# Side-chain swaps in a nanobody against SmbP

The target, the metal-binding protein SmbP from Nitrospirota: MRSYTLYILGISFSALLMAEGTQAGPLESTDHPHEESVSAVHEAEHEVDHAWEVYHRAALGGTVASPKLQAKIEEHLHQARTLITQAQEAADQGDTDQVERLVKQVRTHTIHAIEGSKESKQ

The starting nanobody: QVQLVESGGGLVQAGDSLRLSCAASGRDFSEYQEGWFRQAPGKERERVASIDTTKGSPDYADSVKGRFTISRDNAKRTLYLQMNTLKPEDTAVYYCAADAKGQPLYWGQGTQVTVSS

Modelled complex:
């Protein structure tokens, strides 16, 4: 009997209603870099969700039936989730350079997961 | 979290039929994709049948097409595999699997099917 204890990251999604970024204030604000960072993290989250769906269709469709290959792909997807959490924290702190670096790492993992899910044998 | 329990396996003769059940329990059961897999001794696990519950479209491995039918009873949260015209090469441990959004597949413990000549 194998039991996986899965930690569901109970992230309460405060649905950030996107404010229109067209403030015509007298001072230039940094809102555009912050809003771009939050948007980049949300886009990366959608990429991770898509990679999970691609993997599930491959695994249930029989292309990726090997337990070893499934574990390798799932490791990439789990690492991508961890990096998303870190990217969200960096965005909350206004560290836009760190957000960019973390989102790039997320993409590396999602690409590996999607490519691994497209192999016709394993 | 979801727990899957297979039942309905056993020893039968070639040509016989069996019906496997996979009862799902727990919260937030995924309703997107479910499937049956099997593993014969000394072989890798292989997919037998799957169903995408949003499209209702079953898909089958070539070796079982026309003989096996996957179906689902949503009210009972139970996935079925009707196996007709069984052959000795169908002998395996049969597992059900289900997806959960953003998580690894859930697997049951398996039920043994043995088909004698």
């Amino acid at each position: 009997m194998r039991s996986y204890t899965l930690y569901i990251l109970g992230i309460s999604f405060s649905a950030l209603l996107m404010a229109e970024g067209t403030q015509a204030g007298p001072l230039e604000s940094t809102d555009h870099p912050h809003e771009e960072s939050v948007s980049a993290v949300h886009e990366a989250e959608h990429e991770v969700d898509h990679a999970w769906e691609v993997y599930h269709r491959a695994a249930l469709g029989g292309t990726v039936a090997s337990p070893k290959l499934q574990a390798k792909i799932e490791e990439h997807l789990h690492q991508a989730r961890t990096l998303i959490t870190q990217a969200q924290e960096a965005a909350d702190q206004g560290d836009t350079d760190q957000v960019e670096r973390l989102v790039k790492q997320v993409r590396t993992h999602t690409i590996h997961a999607i490519e691994g899910s497209k192999e016709s044998k394993q | 979290q979801v727990q899957l329990v297979e039942s309905g396996g056993g020893l039968v003769q070639a040509g016989d039929s069996l019906r496997l059940s996979c009862a799902a329990s727990g919260r937030d059961f995924s309703e997107y994709q479910e499937g049956w897999f099997r593993q014969a001794p000394g072989k890798e696990r292989e997919r037998v049948a799957s169903i995408d519950t949003t499209k209702g479209s079953p898909d089958y491995a070539d070796s079982v097409k026309g003989r096996f039918t996957i179906s689902r009873d949503n009210a009972k949260r139970t996935l079925y595999l009707q196996m007709n015209t069984l052959k000795p090469e169908d002998t395996a441990v049969y597992y059900c699997a289900a997806d959960a959004k953003g998580q690894p597949l859930y697997w049951g413990q398996g039920t043994q099917v043995t088909v004698s000549s």

The site is mostly helical. It runs from target D49 through W52, H56 and L60, around a short loop, and on to E74, H78 and R81. Numbering is sequential along each chain, without an antibody scheme.

Every structure and outcome here is computed, with nothing measured in a lab. Each candidate is built on the running best, initially the starting nanobody, which the prediction cannot place reliably on the target.

## G35→S and L105→F

In comparison to the running best, the binder carrying G35→S in CDR1 and L105→F in CDR3 shows a predicted loss of affinity. Neither design has a dependable placement, so contacts cannot explain the loss, and both swaps are dropped.

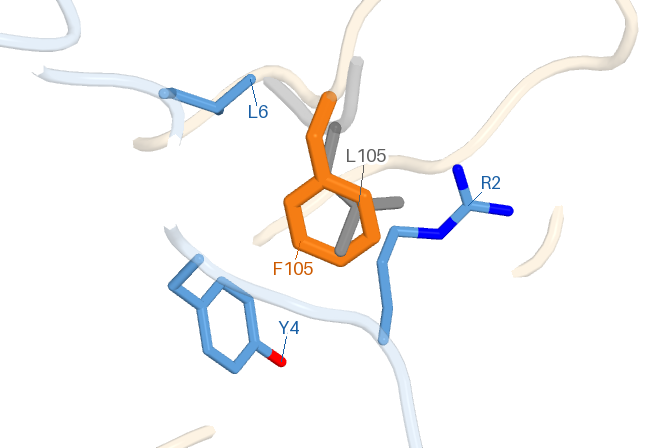
L105→F near target R2, Y4 and L6, with the old binder laid onto the new pose (old side chain gray, new orange, target residues blue). These views use one predicted model apiece and draw its polar contacts as dashes; the text follows the consensus of the predictions, so the two can differ.

## G35→M

When introduced alone, G35→M is predicted to impair binding. The binding mode is still uncertain and offers no structural reason. Glycine stays.

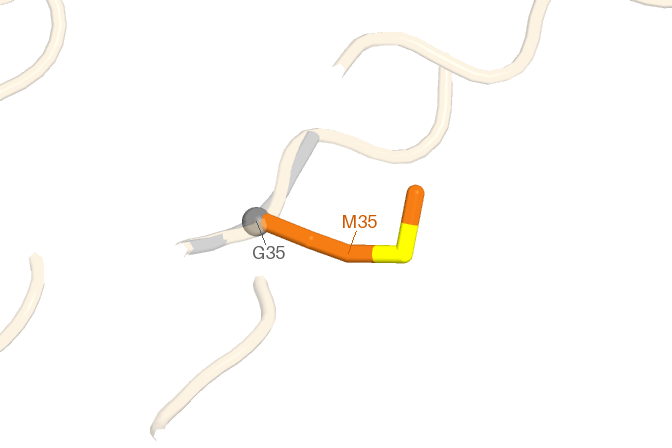
G35→M, with the old binder laid onto the new pose and no target residue close enough to draw.

## P104→V and Y106→G

The CDR3 pair P104→V and Y106→G appears, in the model, to impair binding. There are no trustworthy contacts to interpret, and the pair is discarded.

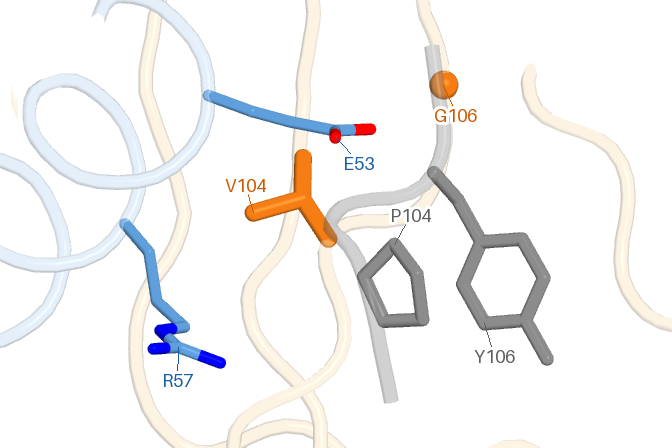
P104→V and Y106→G near target E53 and R57, with the old binder laid onto the new pose.

## Q33→E, G102→W and L105→S

Q33→E in CDR1, applied with G102→W and L105→S in CDR3, yields a looser predicted binder. The complex remains unresolved and no single swap can be blamed. The starting nanobody is still the running best.

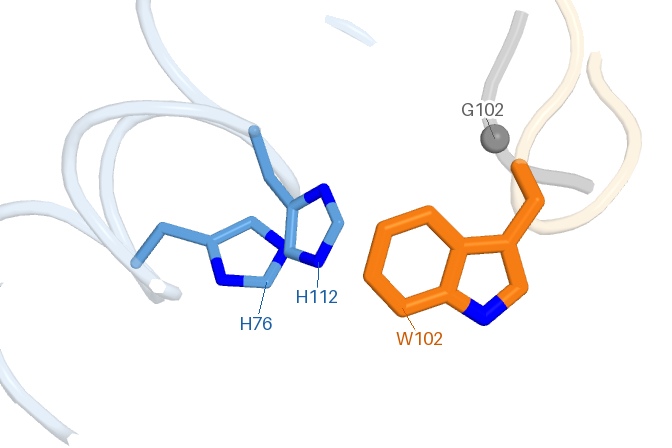
G102→W near target H76 and H112, with the old binder laid onto the new pose.

## P104→S

The P104→S variant is expected to gain a great deal of affinity. The nanobody now settles into a well-defined position, with S104 in CDR3 hydrogen-bonding to target E74 and H78.

Proline restricts the backbone and has no polar side chain, whereas serine's small hydroxyl can both donate and accept hydrogen bonds, which suits a carboxylate and a histidine. Valine also removed the proline, without benefit, so the hydroxyl probably matters, although Y106→G clouds that comparison. This candidate becomes the running best.

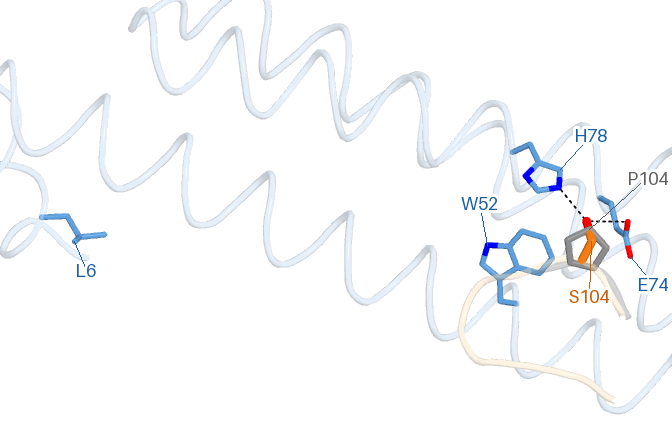
P104→S with target L6, W52, E74 and H78.

## A100→I and L105→P

If A100→I and L105→P are applied to CDR3, predicted binding goes down. Binder A100 only grazes target H56, while I100 makes a backbone hydrogen bond to it. P105 keeps leucine's contact with target L60 and adds H56. Elsewhere, binder Y32 comes to rest against target E53 and R57, and binder W107 against target L60.

These added contacts do not explain the loss, and they show that a busier interface need not be a better one. Neither swap is kept.

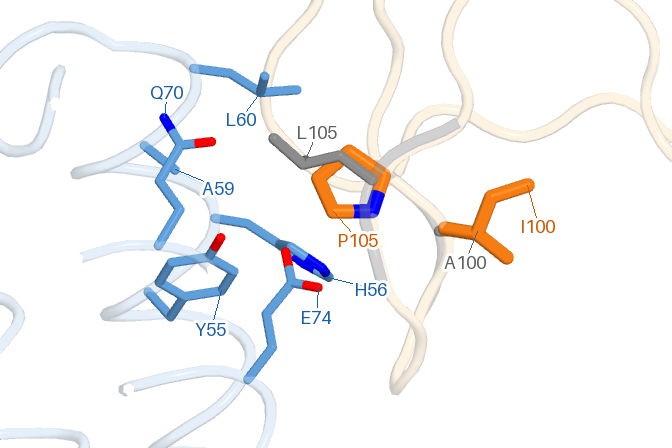
A100→I and L105→P with target Y55, H56, A59, L60, Q70 and E74.

## Q103→R

Compared with the running best, the binder carrying Q103→R shows a loss of computed affinity. This CDR3 position keeps its backbone hydrogen bond to target H56, so the contacts leave the cost unexplained. Glutamine stays.

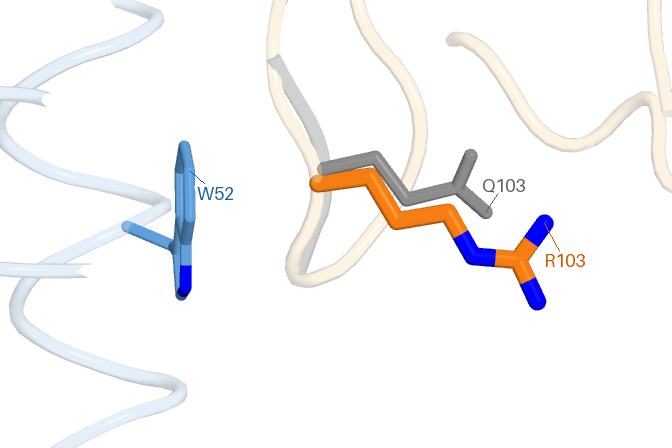
Q103→R with target W52.

## G35→W

When introduced into this binder, G35→W severely impairs predicted binding. Binder G35 just brushes target L60, and with tryptophan there the nanobody loses its defined position. A likely reading, consistent with the serine and methionine candidates, is that glycine leaves room that the interface needs. The swap is rejected.

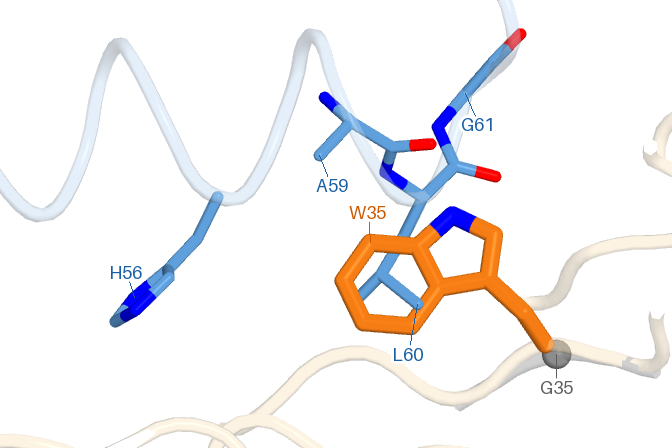
G35→W laid onto the earlier design's pose, with target H56, A59, L60 and G61.

## G102→L

G102→L appears to weaken modelled binding. Glycine at this CDR3 position makes only glancing contact with target W52 and H56. Leucine lies against target D49 and W52 and adds a backbone hydrogen bond to R81. Putting a hydrocarbon beside the charged D49 may cost more than those contacts return. The running best is unchanged.

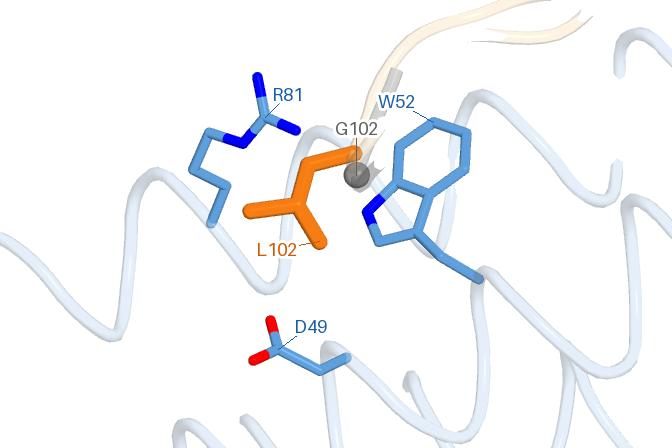
G102→L with target D49, W52 and R81.

## L105→F

L105→F, applied alone, yields a far looser binder in the prediction. Binder L105 nestles against target L60, a good hydrophobic match, but the phenylalanine variant cannot be placed reliably. Both side chains are nonpolar, so the larger, rigid ring is probably the wrong shape for this space. Leucine stays.

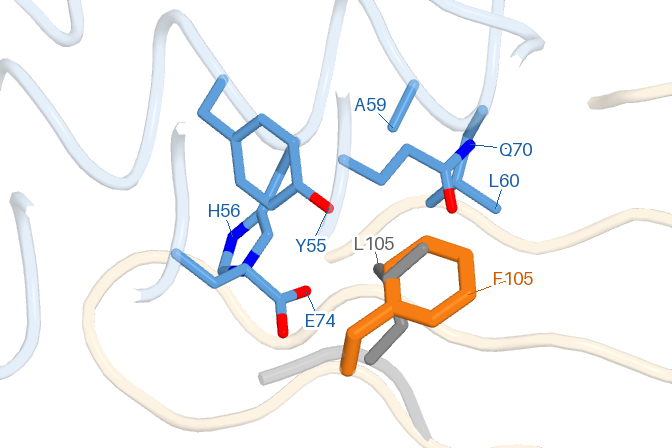
L105→F laid onto the earlier design's pose, with target Y55, H56, A59, L60, Q70 and E74.

## Q33→R

The Q33→R variant is predicted to gain affinity. In CDR1, arginine preserves glutamine's contact with target L60 and adds a salt bridge to target E53. Its long stem suits the leucine while its charged tip reaches the acid, which seems to outweigh the nearby positive charge of target R57. This is the new running best.

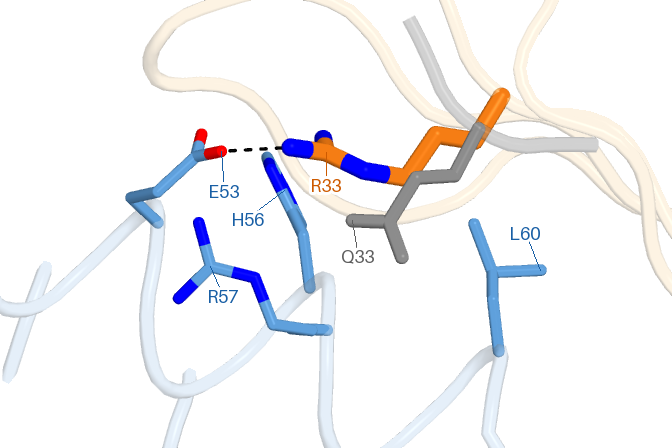
Q33→R with target E53, H56, R57 and L60.

## R33→Y

If R33→Y is applied, computed binding falls. Tyrosine sits against target R57 and L60, hydrogen-bonds to R57 and removes the pairing of like charges, but it gives up the salt bridge to target E53. Arginine's charge or flexibility is apparently worth more, and R33 is retained.

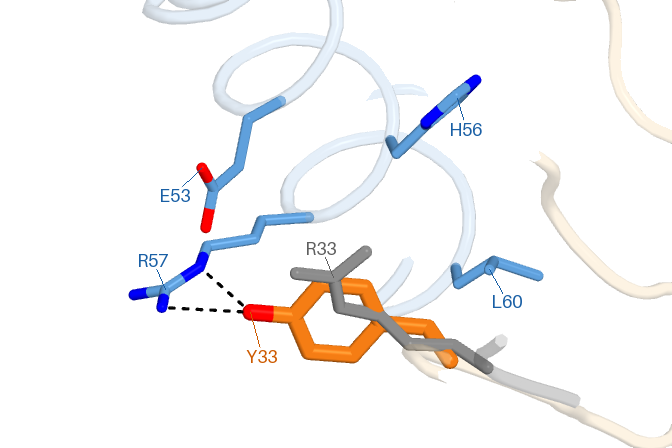
R33→Y with target E53, H56, R57 and L60.

## D99→A, G102→S and Q103→W

Relative to the running best, the binder carrying D99→A, G102→S and Q103→W in CDR3 shows a predicted gain in affinity. A99 still leans on target H56, though aspartate's hydrogen bond to it and its contact with target L60 are gone. Where G102 only skimmed target W52, H56 and R81, S102 hydrogen-bonds to D49, rests on W52 and makes backbone hydrogen bonds to W52 and R81. W103 keeps the backbone bond to target H56 and adds contact with H78 and R81.

A hydroxyl plausibly suits target D49 better than leucine does, and a broad aromatic ring is a good partner for flat histidine and arginine groups. Still, no swap can be credited alone. Binder R33 also loses its salt bridge to target E53 and now lies along R57, so that bridge seems dispensable here. All three swaps are carried forward.

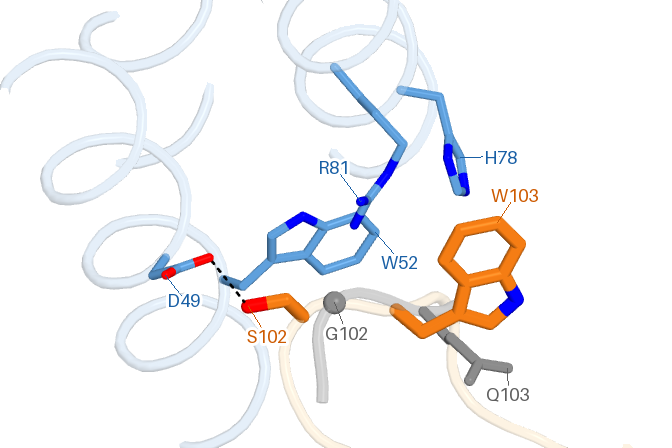
G102→S and Q103→W with target D49, W52, H78 and R81.

## S50→D and L105→F

When introduced together, S50→D and L105→F greatly impair modelled binding. In CDR2, S50 touches target L60 and hydrogen-bonds to its backbone. Binder L105 also meets L60 and now has a backbone hydrogen bond to target E74. The variant has no dependable placement. A charge beside a leucine may be unfavorable, but L105→F was damaging alone and could account for the result. Both are dropped.

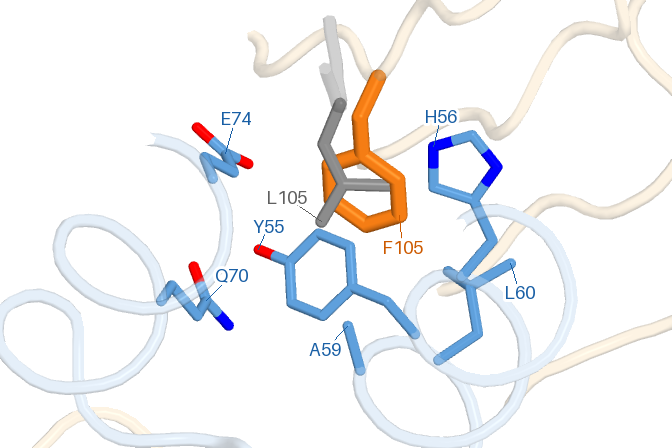
L105→F with target Y55, H56, A59, L60, Q70 and E74.

## A99→P

A99→P appears to cut predicted binding sharply. Alanine rests against target H56, whereas proline leaves the complex poorly defined, perhaps because its ring distorts the backbone near the start of CDR3. Alanine stays.

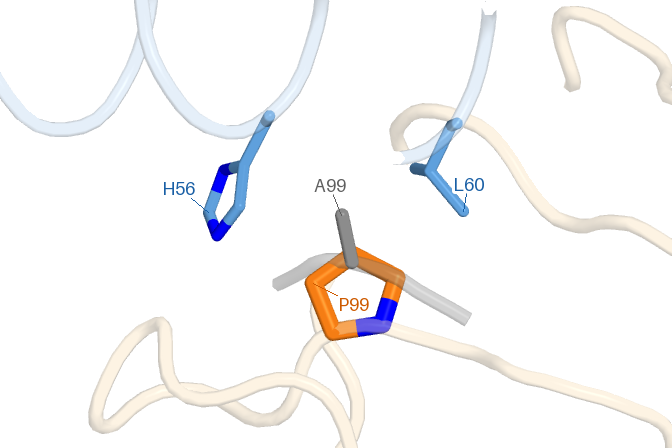
A99→P with target H56 and L60.

## S102→Q and L105→Q

S102→Q and L105→Q, applied to this binder, yield a much looser predicted complex, with no settled binding mode. Glutamine may be too long for serine's place beside target D49 and W52, or too polar to replace leucine against target L60. The effects cannot be separated, and neither swap is kept.

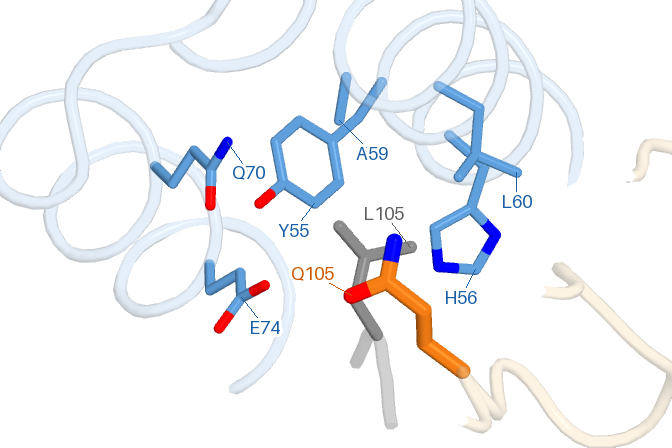
L105→Q with target Y55, H56, A59, L60, Q70 and E74.

## G35→V, S102→F and S104→E

The variant with G35→V, S102→F and S104→E is expected to lose much of its affinity, and its position on the target becomes uncertain. Valine could crowd target L60, phenylalanine lacks the hydroxyl for target D49, and glutamate could repel target E74 where serine bonded to E74 and H78. Any of these might be responsible, and all are discarded.

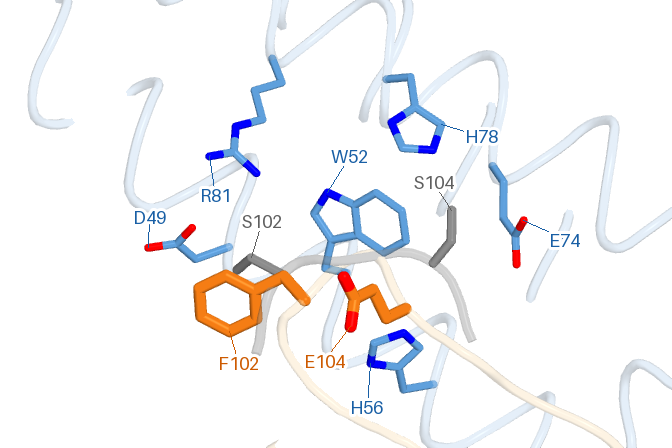
S102→F and S104→E with target D49, W52, H56, E74, H78 and R81.

## E34→M and P58→T

If E34→M in CDR1 and P58→T in CDR2 are applied, predicted binding goes up. Binder position 34 has only marginal contact with target L60 before and after, and position 58 has no consistent contact with the target. The contacts therefore do not explain the gain, which may be indirect. Both swaps are kept.

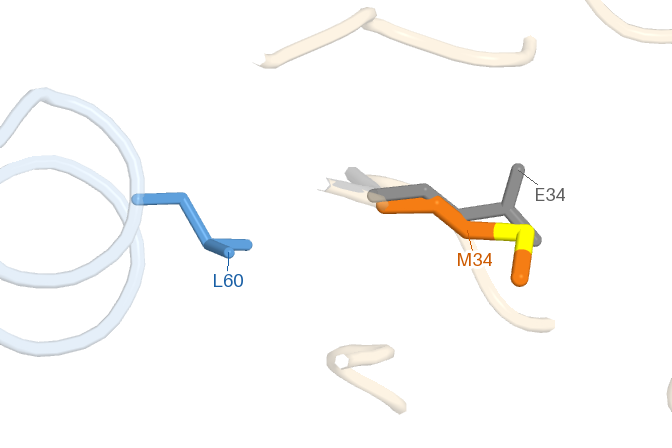
E34→M with target L60.

## What this target wants from a binder

The best design overall, predicted to bind far better than the start: QVQLVESGGGLVQAGDSLRLSCAASGRDFSEYRMGWFRQAPGKERERVASIDTTKGSTDYADSVKGRFTISRDNAKRTLYLQMNTLKPEDTAVYYCAAAAKSWSLYWGQGTQVTVSS

It carries Q33→R, E34→M, P58→T, D99→A, G102→S, Q103→W and P104→S, and its interface is modelled with confidence.

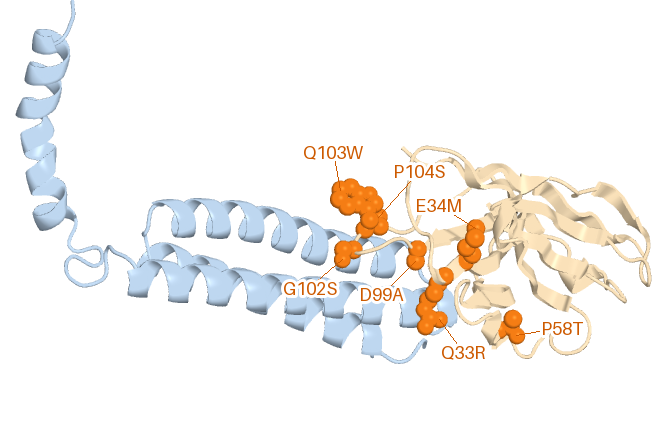
The final complex, with the target pale blue, the binder pale orange and side chains that differ from the start as orange spheres.

The predictions favor small hydroxyl side chains in CDR3: S104 for target E74 and H78, which has the clearest evidence, and S102 for target D49. Alongside them, though never tested alone, are an aromatic W103 against target H78 and R81 and a small A99 against target H56, which binder Y32 also engages.

Target L60 is the hydrophobic center, surrounded by binder R33, F37, R47, S50 and L105. Here the predictions prefer a long, flexible arginine at 33, leucine at 105 and glycine at 35. The framework extends the interface, with binder R47 reaching target G61 and G62, and binder R45 reaching target P67 and Q70.

On the binder, the predictions argue against bulk at 35 or 102, proline at 99, arginine at 103 and phenylalanine at 105. Acidic residues at 50 or 104 and other replacements for L105 also look unfavorable, though they appear only in combination with other swaps.